Substitutions in a minibinder against a GrpB family protein

The starting design was a helical minibinder of 79 residues, modelled with its second and fourth helices and its C-terminal tail against a GrpB family protein from Candidatus Saccharibacteria. All structures and effects on binding described here were computed by structure prediction, and none was measured.

Target sequence: MPVAIKKSRKDMAAVFTRVKNKLAPVLADGSQIHHVGSTAVLGLYGKNILDILVSAKDNKHMNELRDKLVAIGYFPSLNPSSRQDYIFLASRQEETGEGDIHIHLAVANTGTHDDFLIIRDYLRSHNDEADQYSSIKYQYAKQANYDRSAYKKLKAAYVDKLLQRARQWKNGG

Starting binder sequence: MTEEEKIYERMKESARKYDVNKPAFVEFIDYARDEGLDIDDENFLDQFYAWADAKKLSGDEAEKLLALIYYMYLQEDRF

Predicted complex (target, then binder):
Amino acid sequence: MPVAIKKSRKDMAAVFTRVKNKLAPVLADGSQIHHVGSTAVLGLYGKNILDILVSAKDNKHMNELRDKLVAIGYFPSLNPSSRQDYIFLASRQEETGEGDIHIHLAVANTGTHDDFLIIRDYLRSHNDEADQYSSIKYQYAKQANYDRSAYKKLKAAYVDKLLQRARQWKNGG
Amino acid sequence: MTEEEKIYERMKESARKYDVNKPAFVEFIDYARDEGLDIDDENFLDQFYAWADAKKLSGDEAEKLLALIYYMYLQEDRF
Repeated sequence: MPVAIKKSRKDMAAVFTRVKNKLAPVLADGSQIHHVGSTAVLGLYGKNILDILVSAKDNKHMNELRDKLVAIGYFPSLNPSSRQDYIFLASRQEETGEGDIHIHLAVANTGTHDDFLIIRDYLRSHNDEADQYSSIKYQYAKQANYDRSAYKKLKAAYVDKLLQRARQWKNGG
Repeated sequence: MTEEEKIYERMKESARKYDVNKPAFVEFIDYARDEGLDIDDENFLDQFYAWADAKKLSGDEAEKLLALIYYMYLQEDRF
């Protein structure tokens, strides 16, 4: 499966708002819906796929929200053994013309959930870190010969260290 | 060509349209969660096909489900 790394589109915040406005009435319980991932950081390089974090209060609520998302066209990923507090879903939104939309459904106040917000906020406030991360993604895609699986493996160690710096910033800053 | 490589090629063809038996897809995801199936386990394919046979899915239906399962696994990227 190929991977292309490009600068985030300038209109992704508007795309997020449109998708959020469609999701909010379906979820209908005040669940928080956050713009996350590379498209939530202006100018950050990535896959240019809209990433959305949906916050659940507990695992039961997370599974209820999953069923609602499935009912409106999202497909859940198989990842049961490693992540009891997180579900990945994807769908295409033909109305947006943007390709797949990725939903990260996570239990609030878990490390898995909070890492999405912490890394986003860190990169938004540290231009040098965002530029470095863009450069690394571009170079890792090239090293992987644009193979998505190899790219993800190369990126994993860098992302772990980036998360450590972001968490330290959040706690000290 | 390995079985995994064959699944990957079929995944590209099927997953582009999300052309699957969606109720069966969701049933398998729930079954796998309940049973603790791991997509990285060497027995995963045998476990999947045993489940598909018990549900009396056609070979075409089972192949489309499996392709989407792997496509979703490869697409998942949190950061």

Binder residues F25, I29, L68 and M72 covered a largely hydrophobic target loop running from F75 to L78. In the binder's tail, D77 paired with target K47 and K155, while F79 lay among target D115, F116, I119, V159 and L163. Each step was made on, and compared with, the best design so far, called the reference.

The first step, L68Y, was predicted to weaken binding and was discarded. The leucine, in the fourth helix, had rested against target F75, and tyrosine reached target L78 as well. However, binder K22 and F25 both lost contact with F75, suggesting that the larger ring crowded its neighbours off the loop.

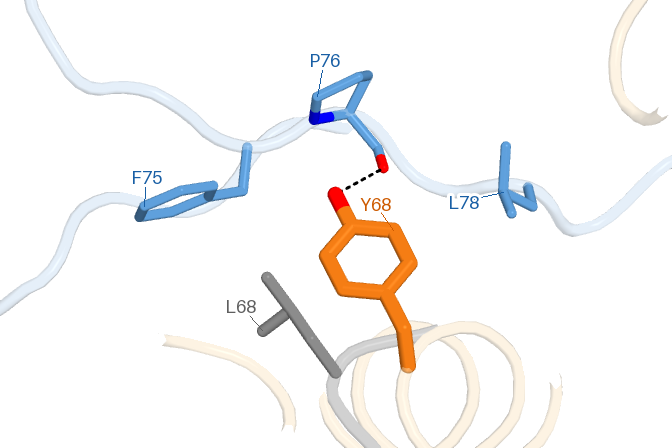
L68Y beside target F75, P76 and L78, with the old side chain gray, the new one orange and target residues blue. Only one of the repeated predictions is pictured each time, with dashes for its possible hydrogen bonds; the discussion ignores those that don't recur across predictions.

With F25K, in the second helix, predicted binding was weaker, so phenylalanine stayed. Its ring had covered target F75 and P76, whereas lysine met only F75, and binder K22 and I39 also lost contacts. A flexible, charged chain was probably a poor cover for this nonpolar surface.

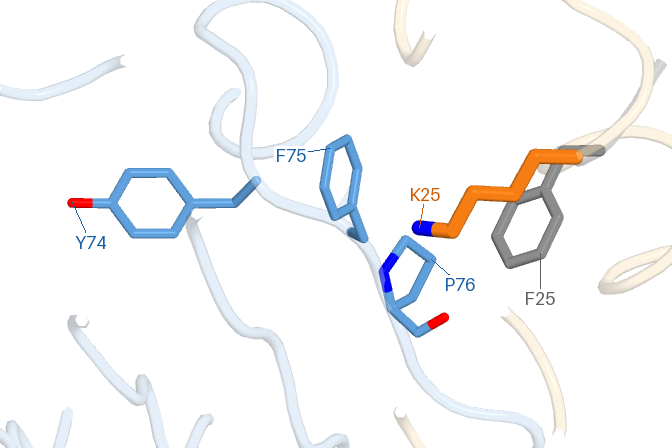
F25K with target Y74, F75 and P76.

The combination of R16K, Y18D and R33Y left predicted binding about the same and was not kept. Binder position 16 exchanged a backbone hydrogen bond to target R92 for a salt bridge with target E94. Position 18 lost a marginal contact with target F75. Position 33 gave up a hydrogen bond to target N63, but also stopped placing a positive charge beside target R66. These gains and losses may have cancelled.

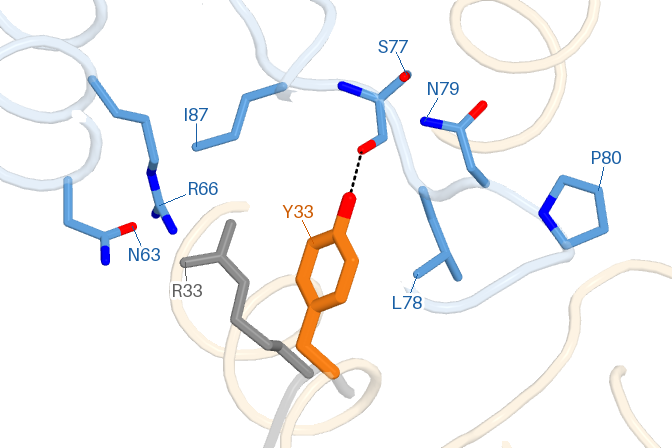
R33Y with target residues including N63, R66 and L78.

M72V was superior by the score and became the reference. From the fourth helix, valine touched the same target residues as methionine: F75, S77, F88 and A90. Binder Q75 gained a hydrogen bond to target H102, Y18 replaced R16 as the binder's partner for target R92, and binder K22 lost its bond to target V70. The shorter, less flexible side chain may have settled more easily, although its own contacts did not explain the gain.

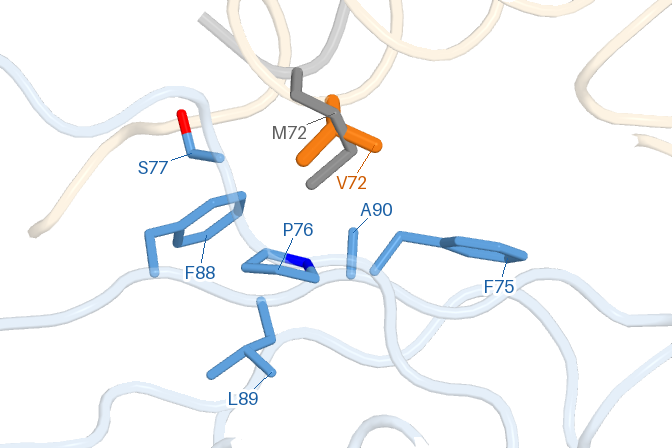
M72V with target F75, S77, F88 and A90.

F79Q made predicted binding far weaker and was rejected. The terminal phenylalanine had occupied the hydrophobic site around target F116, I119, V159 and L163. Glutamine kept the backbone hydrogen bond to target K155 but lay against target F88 instead, and the binder shifted on the target. This suggested that the ring was an anchor that a polar amide could not replace.

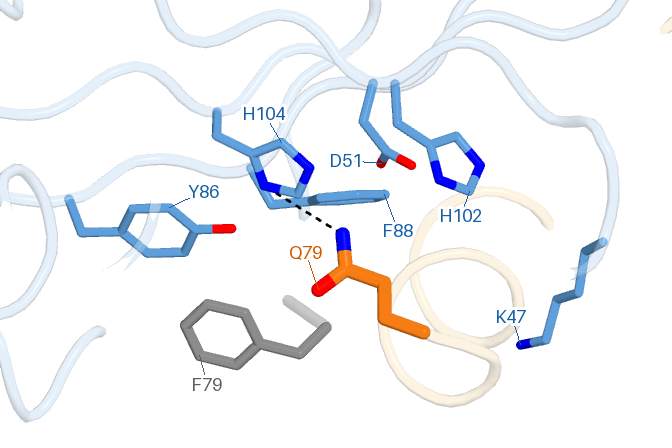
F79Q near target K47, Y86, F88 and H102, with the old binder laid onto the new pose.

Y18N made little difference to predicted binding, and tyrosine was retained. This binder loop position lost its backbone hydrogen bond to target R92, and asparagine only grazed target G73 and F75. New hydrogen bonds from binder Q75 and F79 to target R148 and Y133, respectively, may have compensated.

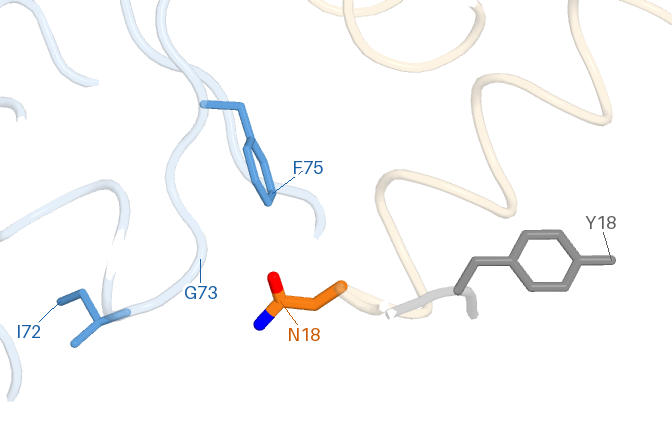
Y18N near target I72, G73 and F75, with the old binder laid onto the new pose.

F25Y was predicted to strengthen binding and joined V72 in the reference. Tyrosine preserved the ring's contacts with target F75 and P76 and added a hydrogen bond to the P76 backbone. Taken with the lysine result, this implied that a polar group helped here when carried on a ring that still covered the loop.

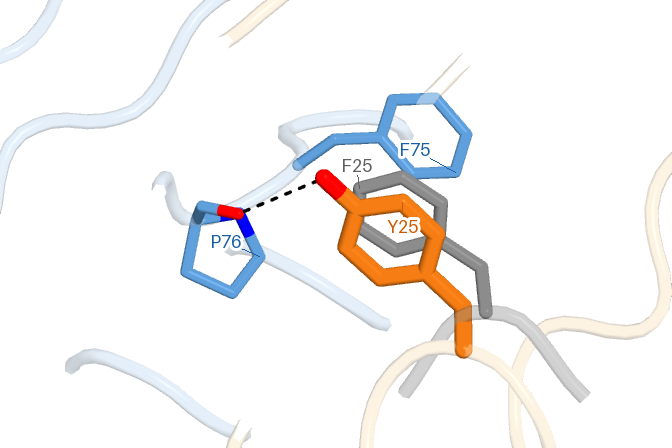
F25Y with target F75 and P76.

After I39A, predicted binding was essentially unchanged, and the reference stood. The isoleucine, in a binder loop, had leaned on target L78, which alanine scarcely reached. Binder Y73 picked up a contact with L78, perhaps making up for the missing bulk.

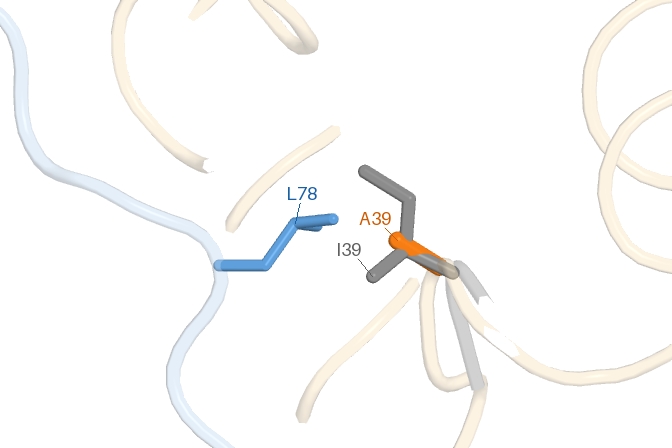
I39A with target L78.

The tail substitution R78H was neutral by the score and was not adopted. Arginine had lain against target Y86 and F116, while histidine touched only Y86. The contact between this position and F116 apparently contributed little in that design.

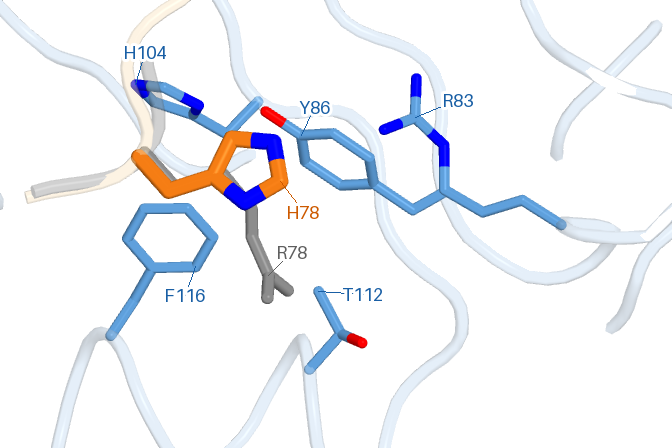
R78H with target R83, Y86 and F116.

A step combining K22P, D38R and R78D was inferior by the score and was dropped. Binder position 22 lost target F75, binder R38 reached target N79, and position 78 traded target Y86 and F116 for a salt bridge with target R83. Binder V72 also came away from target F88 and A90. Lost nonpolar contact may have outweighed the new charge pair, but no single substitution could be blamed.

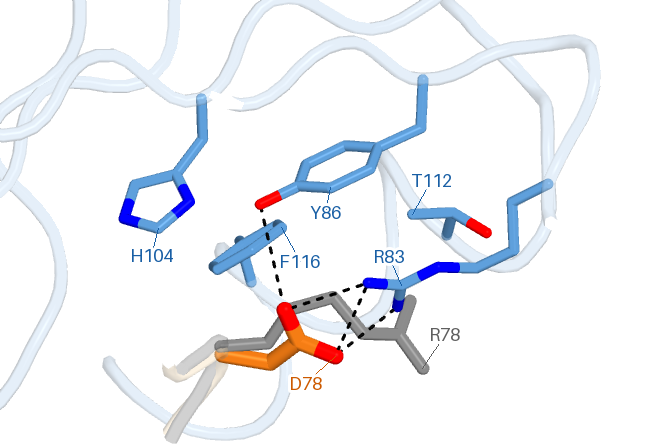
R78D with target R83, Y86 and F116.

E76Q left predicted binding much as it was, so glutamate remained in the tail. Glutamine lost the salt bridge to target R83 but kept the hydrogen bond to target S77 and the contact with target F88, and its backbone bonded to target K152. The negative charge therefore seemed dispensable.

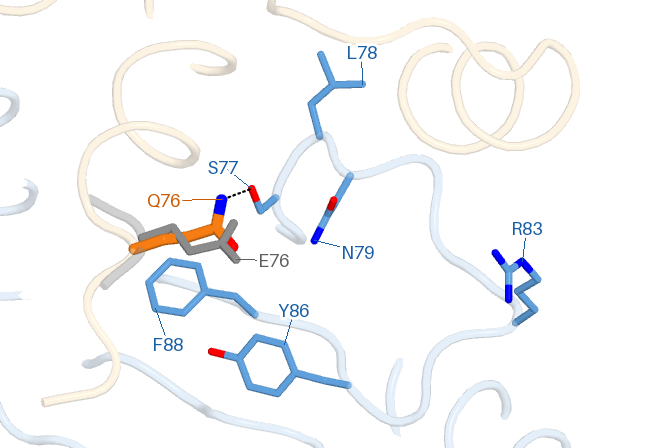
E76Q with target S77, R83 and F88.

E5D had no appreciable effect on predicted binding and was set aside. This glutamate in the first helix had only brushed target M1, and the shorter aspartate made no lasting contact, as might be expected at the fringe of an interface.

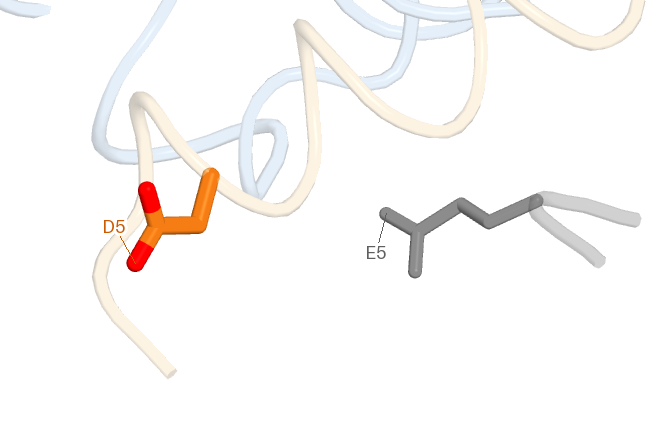
E5D, with the old binder laid onto the new pose and no target residue close enough to draw.

With E4L, K22P and V72L together, predicted binding was far stronger, and all three entered the reference. Binder position 4 made no stable target contact before or after. Proline at 22 touched target F75, as lysine had, and leucine at 72 kept target F75 and S77 but lost F88 and A90. Elsewhere, binder Y18 gained target F75 and A90, and binder R16 reached target M1. Proline may have stiffened the second helix, or leucine may have altered how the binder sat, but the step isolated neither, and K22P had also appeared in an inferior combination.

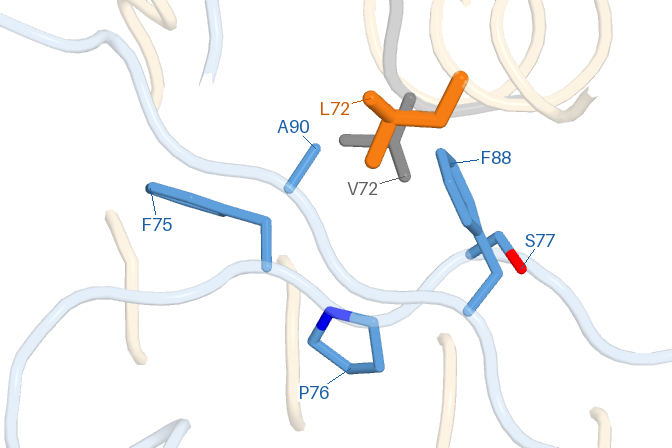
V72L with target F75, S77, F88 and A90.

V20M was far inferior by the score, so valine stayed. Both side chains touched target F75 from a binder loop. With methionine, however, binder Y18 lost target A90 and S91, and binder I29 lost target P76. The longer chain probably disturbed a close fit, which a new backbone hydrogen bond from binder K17 to target R92 did not offset.

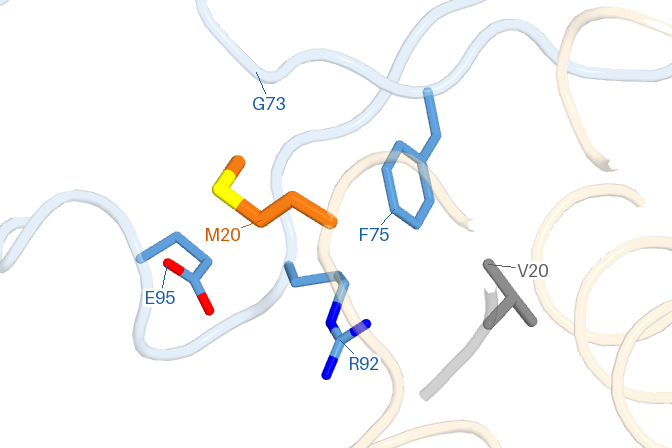
V20M near target G73, F75, R92 and E95, with the old binder laid onto the new pose.

D30G, L74K and D77A were jointly predicted to weaken binding and were not carried forward. Removing the aspartates broke the salt bridges from binder D30 to target R66 and from binder D77 to target K47 and K155. Position 74 lost its backbone hydrogen bond to target K152, leaving a lysine loosely beside that residue and target R148. Binder D38 also let go of target S81. A more positive binder plausibly suited these basic patches poorly, though the individual effects could not be separated.

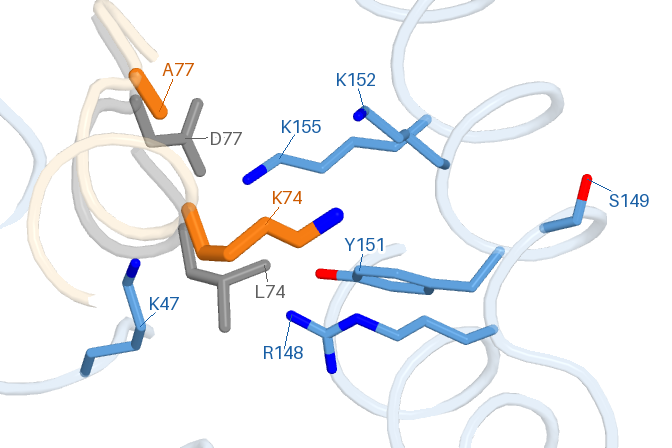
D77A and L74K with target K47, R148, K152 and K155.

Y25W, Y71Q and R78Y together gave far weaker predicted binding and were rejected. In the reference, binder Y25 had hydrogen-bonded to the backbone of target P76, and binder Y71 had touched target M1 and bonded to target D100. Binder R78 by then met target Y86, T112 and F116 and formed a salt bridge with target D115. The variant could not be placed reliably on the target, so its contacts offered no explanation, though disruption of those interactions was a plausible cause.

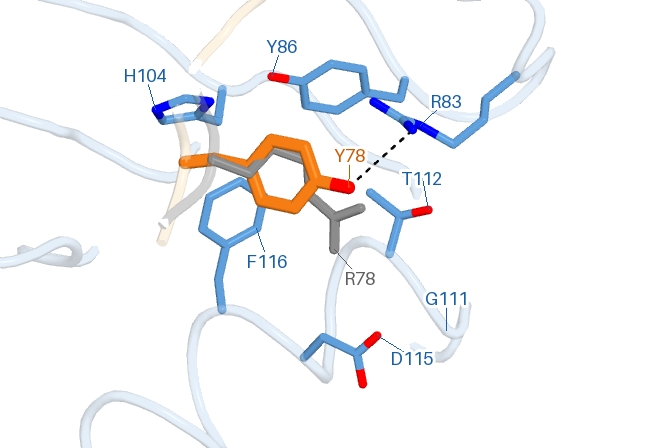
R78Y with target Y86, T112, D115 and F116.

The best design overall carried E4L, K22P, F25Y and M72L, the last reached by way of valine. Its predicted binding was far stronger than that of the starting design, and its interface was modelled with confidence.

Final binder sequence: MTELEKIYERMKESARKYDVNPPAYVEFIDYARDEGLDIDDENFLDQFYAWADAKKLSGDEAEKLLALIYYLYLQEDRF

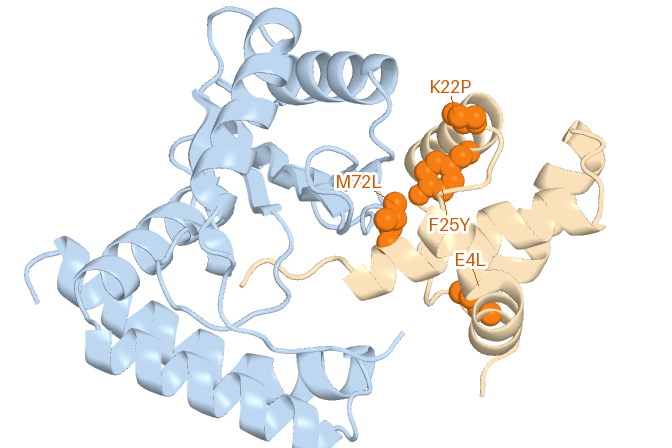
The final complex, with the target pale blue, the binder pale orange and side chains that differ from the start as orange spheres.

For this target, the predictions favored a closely fitted nonpolar cover over its F75 to L78 loop. On the binder, that meant tyrosine at 25 for its ring and hydrogen bond, valine at 20, leucine at 68, and a branched aliphatic residue at 72, where leucine was tested only alongside L4 and P22. In the tail, they favored phenylalanine at 79 for the hydrophobic site around target F116. Combined substitutions gave less direct support to acidic residues at binder positions 30 and 77, facing basic target residues, and to keeping binder Y71 and R78. Binder positions 5, 18, 39, 76 and 78 tolerated the single substitutions tried in earlier references. The predictions argued against extra bulk at 20 or 68, lysine at 25, a polar replacement at 79, and added positive charge beside the target's lysines and arginines.